# Designing a minibinder against RsfS

The chosen site on the ribosomal silencing factor RsfS, from Thermotogota, poses a problem of mixed chemistry. Aromatic and aliphatic side chains on its strands and helices lie among aspartates and polar loops. A binder must cover the greasy surface while finding partners for the polar groups it buries.

Target sequence: MDGNIREIVKILYDKEAADIVLLDVSEVSNLTSYFVIATANSDPHMEALRDGILDFLEKHNVPVIYYDKGKGYDWMVIDCGYFIVHIFSNRGREFYALEDLWLNAKRYDVEEIISL

Starting design, a 94-residue minibinder: DAERAAARARARFARRIFSRGKGWLKRAADDDDEEALDRLERYLDRRRKKLKKDVKTGNAQDLRYALKMLAKHAEKKGFPKIAKRFEKLLRELE

Backbone model:
Amino acid sequence: MDGNIREIVKILYDKEAADIVLLDVSEVSNLTSYFVIATANSDPHMEALRDGILDFLEKHNVPVIYYDKGKGYDWMVIDCGYFIVHIFSNRGREFYALEDLWLNAKRYDVEEIISL
Amino acid sequence: DAERAAARARARFARRIFSRGKGWLKRAADDDDEEALDRLERYLDRRRKKLKKDVKTGNAQDLRYALKMLAKHAEKKGFPKIAKRFEKLLRELE
């Protein structure tokens, strides 16, 4: 597992995001290799998660192809090419059901990632 | 090789649909930008043949992901007409 992805998962964990999941889609997608998925409990929390990740990416010179600026999202995306971060509100997590689209991916929960 | 390059091109197309669609839907909903919906419609119209070709040629999972998430996004933002258009494209993948 890539060190940048591990650190992003740790940022999400340390900032108390819920339901942190890593999907390895490298064998089933040509679009990206990993989805990092997390749930925020409020708009300010979602913004803090996004901004914390963006700060890490900048400091470590990880290119960002696209990210959702501003506020008021049920679903924020940070696209870094070989991985994409999805931050949902509680309602957004259930509504979009992103994980259901990738049932053929290898799934890691936060405890599996942090203990590595 | 030529097939690997084609696969990357199909994935780039799926990624572009995803990001442009998400952005235009946000502007339409949050900024009352009616032109953003028109741009998205025209974007899909101009690429109808490529969409049909990509469905037939290769692994459609990336395109399915992009279209499914956008259909849900359009529904959540209150644009049922374009949500139905994304759903129609999804049915063509099946």
């Amino acid at each position: 597992m890539d060190g940048n992805i591990r650190e992003i998962v740790k940022i999400l964990y340390d900032k108390e995001a819920a339901d942190i999941v890593l999907l390895d889609v490298s064998e089933v997608s040509n679009l990206t290799s990993y989805f990092v998925i997390a749930t925020a409990n409020s708009d300010p929390h979602m913004e803090a998660l996004r901004d914390g990740i963006l700060d890490f990416l900048e400091k470590h010179n990880v290119p960002v192809i696209y990210y959702d600026k501003g506020k008021g999202y049920d679903w924020m995306v940070i696209d870094c090419g070989y991985f994409i971060v999805h931050i949902f509100s509680n309602r957004g997590r259930e509504f979009y059901a992103l994980e259901d689209l990738w049932l053929n991916a290898k799934r890691y929960d936060v405890e599996e990632i942090i203990s590595l | 090789d030529a097939e690997r390059a084609a696969a990357r091109a199909r994935a780039r197309f799926a990624r572009r649909i995803f990001s442009r669609g998400k952005g235009w839907l946000k502007r339409a909903a949050d900024d009352d930008d009616e032109e953003a919906l028109d741009r998205l419609e025209r974007y899909l119209d101009r690429r109808r043949k490529k969409l049909k070709k990509d469905v037939k040629t290769g692994n459609a999972q990336d395109l399915r992901y992009a279209l499914k998430m956008l259909a849900k996004h359009a529904e959540k933002k209150g644009f049922p007409k374009i949500a139905k258009r994304f759903e129609k494209l999804l049915r063509e993948l099946e």

Nothing here is measured: all structures and effects on binding are computed predictions.

The binder meets the target with helices 1 and 3. Each step makes replacements in the binder and is compared with the current lead, the best design so far.

## Step 1: Met69Ile + Glu75Ser

With Met69Ile + Glu75Ser, the predicted association deteriorates sharply. In the starting design, Met69 on binder helix 3 packs against target Trp75, Phe88, Tyr96, Leu98 and Leu101, while binder Glu75 only grazes target Phe95. The variant has no reliable pose. Shorter, branched isoleucine may fit this hydrophobic cluster poorly, though its effect is not isolated.

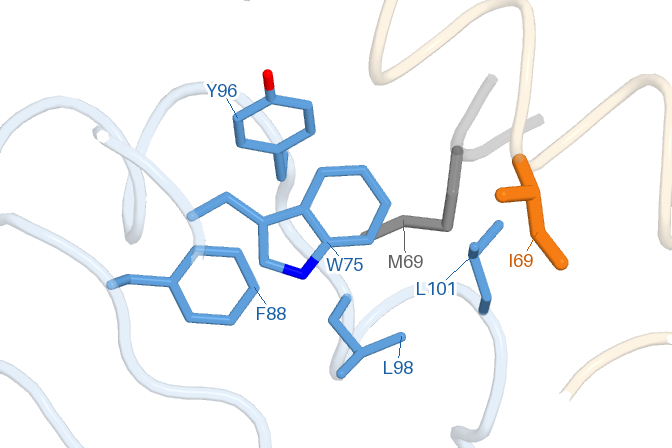
Met69Ile overlaid on the earlier pose near target Trp75, Phe88 and Tyr96, with the old side chain gray, the new one orange and target residues blue. These views use one predicted model apiece and draw its polar contacts as dashes; only those that persist from model to model count as bonds in the text.

## Step 2: Lys26Arg + Gln61Pro

Lys26Arg + Gln61Pro is predicted to make the design bind better. On binder helix 1, Arg26 trades packing on target Tyr73 for glancing contact with Asp68 and Lys69. Pro61 keeps glutamine's packing on target Trp102 but loses its hydrogen bonds to Asn104 and the Leu101 backbone. Binder Arg15 gains packing on target Gly81.

These contacts hardly explain the gain, although proline may stabilize the start of helix 3. Both replacements enter the current lead.

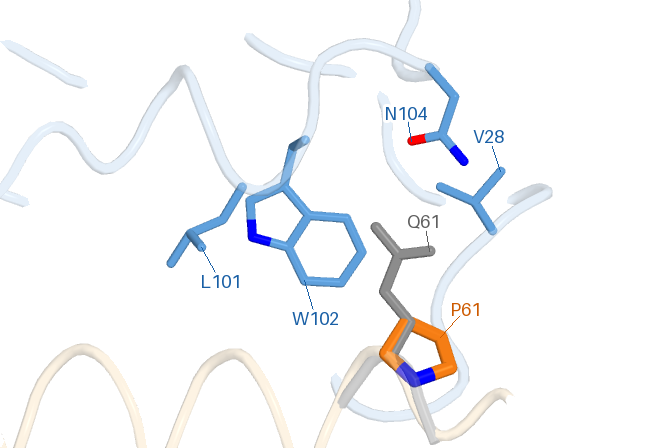
Gln61Pro with target Val28, Leu101, Trp102 and Asn104.

## Step 3: Asp30Ser + Lys72Glu + His73Asn

With Asp30Ser + Lys72Glu + His73Asn, the binder appears in the model to bind far less tightly, and its placement is uncertain. In the lead, binder Lys72 hydrogen-bonds to the backbone of target Phe95 and Tyr96, and binder His73 packs on target Trp75 and hydrogen-bonds to Tyr96. Binder Asp30 is peripheral. Glutamate cannot replace lysine as a hydrogen-bond donor, which is one plausible cause.

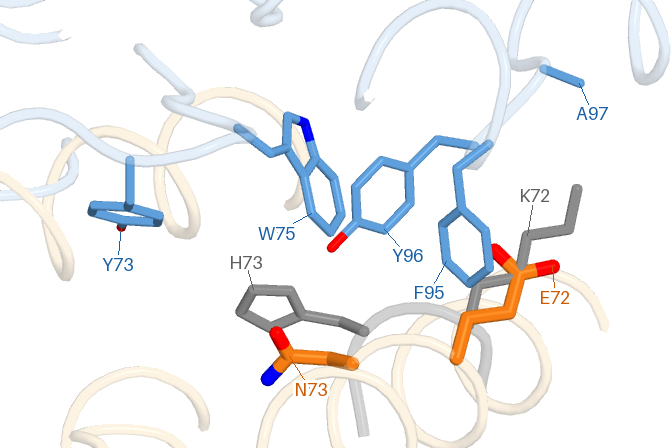
Lys72Glu + His73Asn overlaid on the earlier pose near target Trp75, Phe95 and Tyr96.

## Step 4: Ser19Asn + Gly23Glu + Lys50Arg

Once Ser19Asn + Gly23Glu + Lys50Arg is made, the binder is expected to grip more tightly than the current lead. On helix 1, Asn19 keeps serine's packing on target Tyr66 and adds a hydrogen bond to Asp79. Glu23 packs on Tyr66, which glycine scarcely reached, and binder Lys22 now does too. Position 50, on helix 2, makes no lasting contact before or after.

Fuller coverage of the tyrosine and an amide donor for the aspartate probably help, though the credit cannot be divided. All three replacements are carried forward.

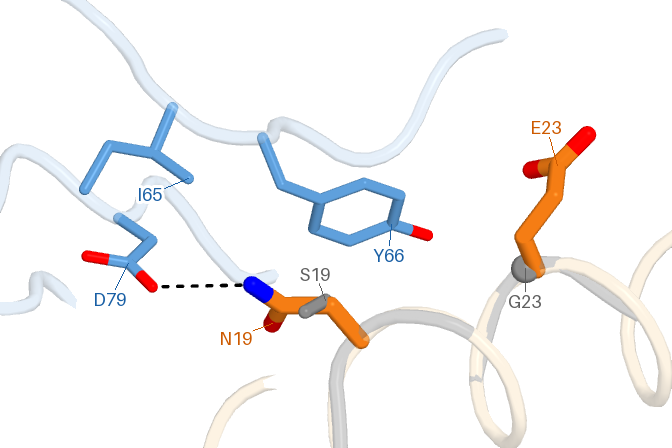
Ser19Asn + Gly23Glu with target Ile65, Tyr66 and Asp79.

## Step 5: Asn59Phe + Tyr65Phe

Should Asn59Phe + Tyr65Phe be adopted, the target is predicted to be held more weakly. Tyr65 on binder helix 3 packs among target Leu31, Phe35, His86, Leu98 and Trp102, and hydrogen-bonds to His86. Phenylalanine keeps most of the packing and adds Leu101, but loses His86 entirely. Binder loop position 59 has no stable contact either way, so the missing hydroxyl is the likelier cause. The lead is unchanged.

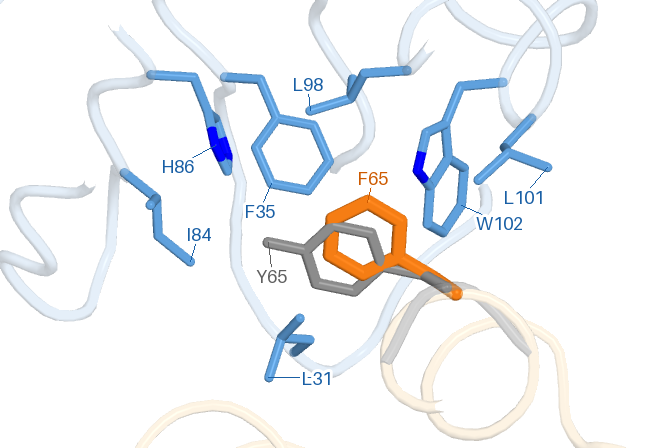
Tyr65Phe with target Leu31, Phe35, His86 and Trp102.

## Step 6: Lys22Val + Tyr65Phe

With Lys22Val + Tyr65Phe, the modelled association deteriorates greatly. Binder Lys22 packs on target Tyr66, Asp68 and Trp75, forming a salt bridge with Asp68 and a hydrogen bond to the Trp75 backbone. Valine has neither the reach nor the charge for this. The binder shifts, and neither new residue keeps a steady contact. The larger drop than in step 5 suggests that the lysine is an anchor.

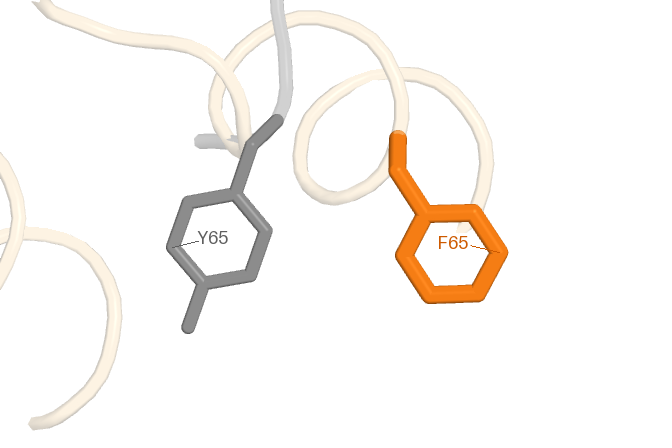
Tyr65Phe with the old binder overlaid on the new pose, where no target residue is near enough to draw.

## Step 7: Gly58Asp + Tyr65Phe

Gly58Asp + Tyr65Phe makes the design bind worse, according to the prediction. Binder loop position 58 has no lasting contact as either residue. Phe65 again lacks the bond to target His86, and binder Ala11 loses its packing on target Leu31. A similar loss with a different accompanying replacement strengthens the case for the hydroxyl.

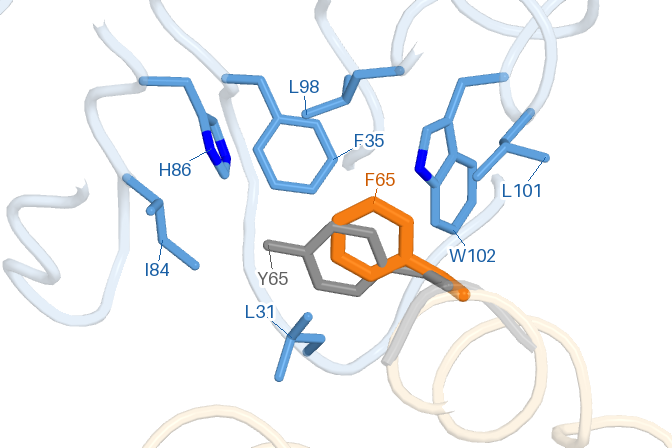
Tyr65Phe with target Phe35, His86, Leu98 and Leu101.

## Step 8: Phe18Leu + Tyr65Phe

With Phe18Leu + Tyr65Phe, the modelled binder appears to bind less tightly. Phe18 on binder helix 1 covers target Trp75 and Val77, whereas the smaller leucine reaches only Trp75. The bond to target His86 is also absent, so the cost of leucine itself remains unknown.

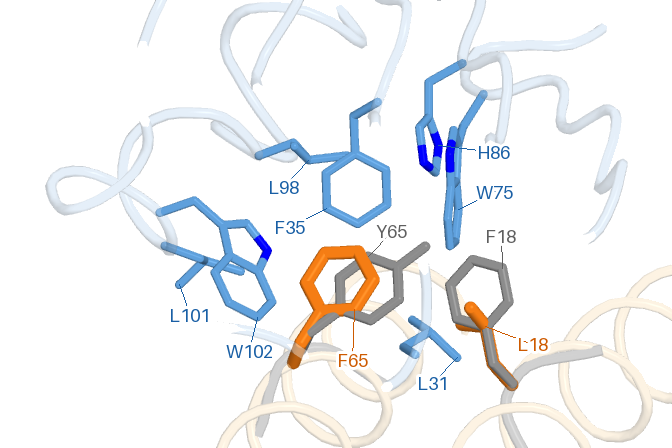
Phe18Leu + Tyr65Phe with target Leu31, Phe35, Trp75 and His86.

## Step 9: Asn59Phe + Tyr65Phe + His73Ser

Once Asn59Phe + Tyr65Phe + His73Ser is made, the predicted grip is looser than the current lead's. Binder Ser73 still touches target Trp75 and Tyr96 but lacks histidine's hydrogen bond to Tyr96. Phe65 loses target His86 and Leu31. Phe59 brushes target Val28 and binder Arg26 gains a hydrogen bond to target Tyr73, apparently too little to compensate.

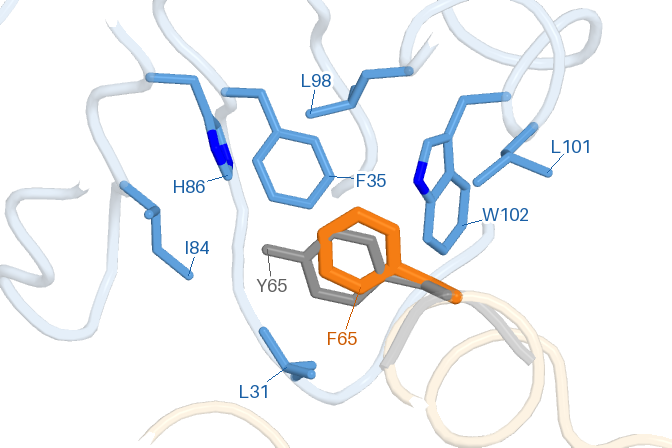
Tyr65Phe with target Leu31, Ile84, His86 and Trp102.

## Step 10: Lys22Gly + His73Leu

Should Lys22Gly + His73Leu be adopted, the expected hold on the target is far weaker. No dependable pose emerges. Glycine removes the side chain that pairs with target Asp68 and tends to destabilize a helix, while leucine cannot hydrogen-bond to target Tyr96. Either may contribute, and the result agrees with step 6 on the value of binder Lys22.

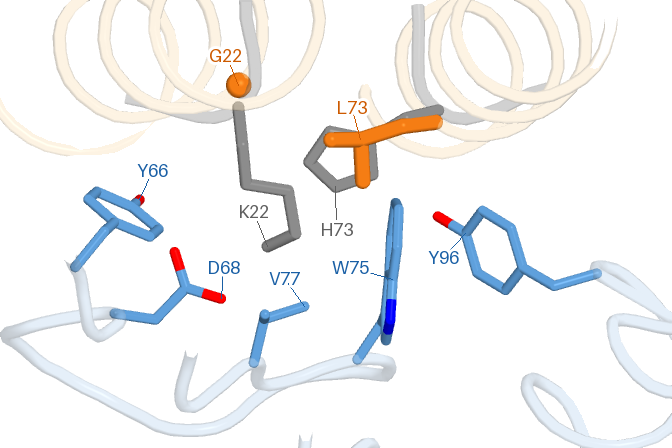
Lys22Gly + His73Leu overlaid on the earlier pose near target Asp68, Trp75 and Tyr96.

## Step 11: Gly58Asp + Asn59Phe + Tyr65Phe

With Gly58Asp + Asn59Phe + Tyr65Phe, the computed association deteriorates. Both binder loop residues now pack on target Asn30, and Asp58 adds a backbone hydrogen bond to it. However, binder Ala11 loses target Asn30 and Leu31, and Phe65 loses His86 and Leu31. The new loop contacts seem not to repay these losses.

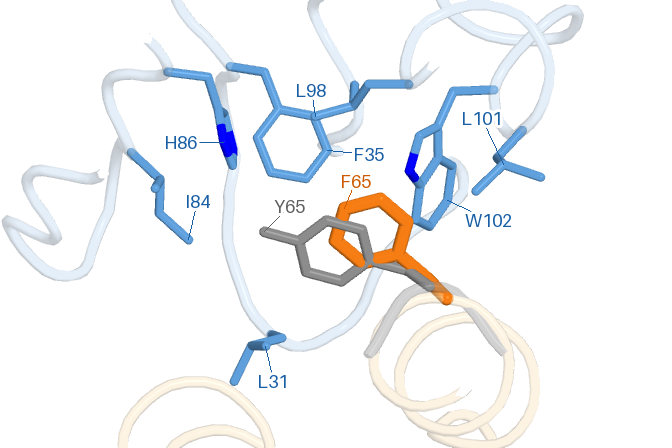
Tyr65Phe with target Leu31, Phe35, His86 and Leu98.

## Step 12: Arg26Lys + Pro61Asp + Lys76Thr

Arg26Lys + Pro61Asp + Lys76Thr is predicted to make the design bind worse. Binder Lys26 regains target Tyr73 and hydrogen-bonds to the Lys71 backbone, while Asp61 packs on target Trp102 as proline does. On helix 3, Thr76 hydrogen-bonds to target Tyr96 but gives up lysine's salt bridge with Asp74. That lost charge pair may matter, as may the partial undoing of step 2.

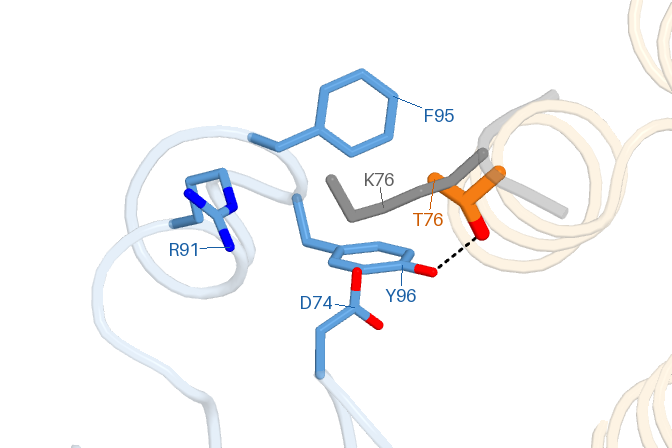
Lys76Thr with target Asp74, Arg91, Phe95 and Tyr96.

## Step 13: Asp62Tyr + Tyr65Phe

With Asp62Tyr + Tyr65Phe, the binder appears to bind less tightly in the model. Asp62 on binder helix 3 hydrogen-bonds to target Ser29 and the backbone of Asn30 and Leu31. Tyrosine exchanges these bonds for packing on target Leu31, Phe35 and Ile84. Binder Arg15 also loses its salt bridge with target Asp79 and its bonds to the Leu31 and Gly81 backbone. Extra packing seems a poor substitute, although Phe65 confounds the comparison.

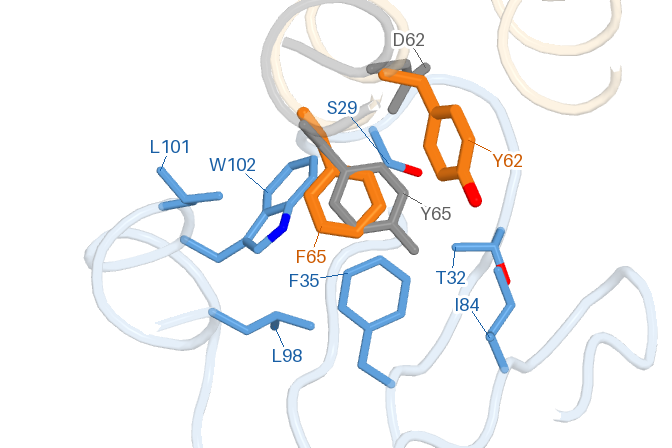
Asp62Tyr + Tyr65Phe with target Ser29, Phe35, Ile84 and Trp102.

## Step 14: Met69Val + His73Phe + Lys77Val

Once Met69Val + His73Phe + Lys77Val is made, the binder is expected to grip far more loosely than the current lead. The pose shifts, and binder Val69 keeps only target Trp75 from methionine's cluster. Phe73 loses target Tyr96 and, like binder Val77, packs on target Tyr73. Binder Tyr65 loses its bond to target His86. As in step 1, a short, branched residue at 69 probably underfills the site.

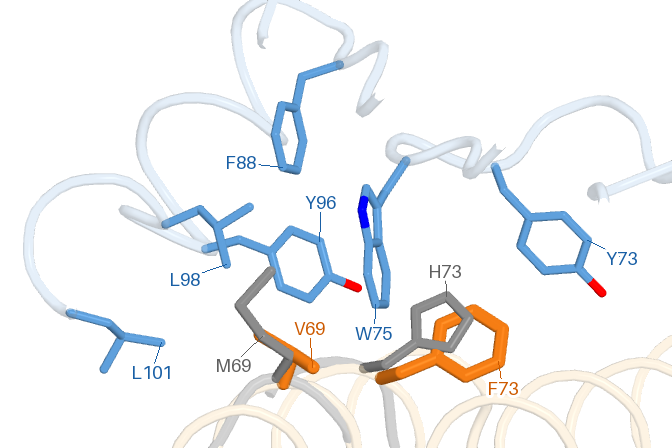
Met69Val + His73Phe with target Tyr73, Trp75, Phe88 and Tyr96.

## Step 15: Ala11Val + Arg15Glu + Tyr65His

Should Ala11Val + Arg15Glu + Tyr65His be adopted, the target is predicted to be held much more weakly. The variant cannot be placed with confidence. Glutamate would put a negative charge where binder Arg15 pairs with target Asp79. Valine adds bulk where binder Ala11 meets target Asn30 and Leu31, and histidine shortens the reach toward target His86. Any of these could be responsible.

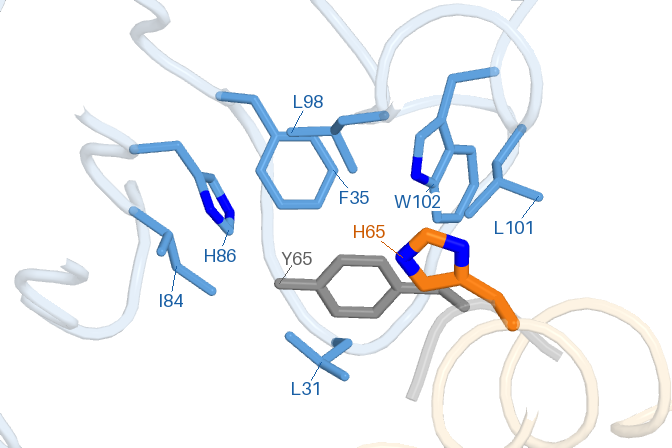
Tyr65His overlaid on the earlier pose near target Leu31, Phe35 and His86.

## Step 16: Ala11Val + Asp62Gln

With Ala11Val + Asp62Gln, the predicted association deteriorates severely, again without a trustworthy pose. Both binder positions face the target loop at Asn30 and Leu31. Valine may crowd it, and the longer, neutral glutamine may fail to reproduce aspartate's hydrogen bonds. Their effects cannot be separated.

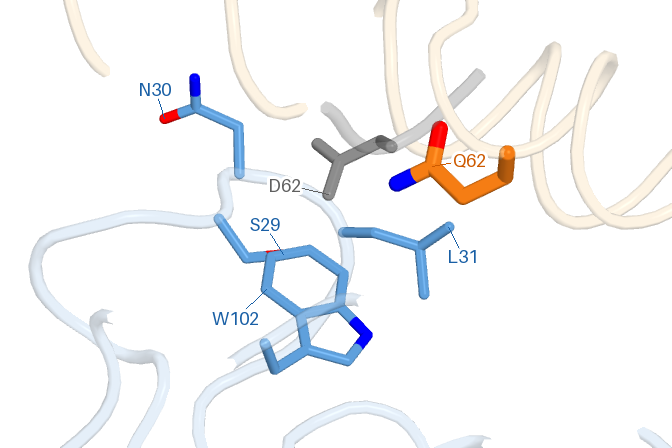
Asp62Gln overlaid on the earlier pose near target Ser29, Asn30 and Leu31.

## The resulting design

The best design is the lead from step 4, carrying Ser19Asn + Gly23Glu + Lys26Arg + Lys50Arg + Gln61Pro. It is predicted to bind better than the start, with a confidently modelled interface.

Final sequence: DAERAAARARARFARRIFNRGKEWLRRAADDDDEEALDRLERYLDRRRKRLKKDVKTGNAPDLRYALKMLAKHAEKKGFPKIAKRFEKLLRELE

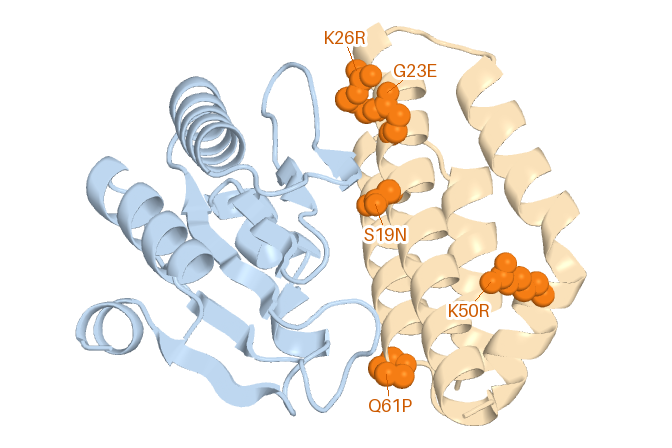
The final complex, with the target pale blue, the binder pale orange and side chains that differ from the start as orange spheres.

## What this target wants

Because the replacements come in groups, preferences at single positions are inferences. On binder helix 3, the predictions favor long, flexible Met69 in the hydrophobic cluster around target Trp75, and Tyr65 with its hydroxyl for target His86. They favor Asp62 against the target's Ser29 to Leu31 loop, and the donors Lys72 and His73 beside target Phe95 and Tyr96.

Long, positive side chains suit the target's aspartates: binder Arg15 for Asp79, Lys22 for Asp68 and Lys76 for Asp74. On helix 1, the favored design keeps Ala11 small, lays Phe18 over target Trp75 and Val77, and covers target Tyr66 with Asn19 and Glu23. It also has Arg26 and Pro61 at the edges of the interface.

The predictions argue against short, branched residues at binder position 69, added bulk at 11, removing or reversing the positive charges, and trading well-placed hydrogen bonds for more hydrophobic contact.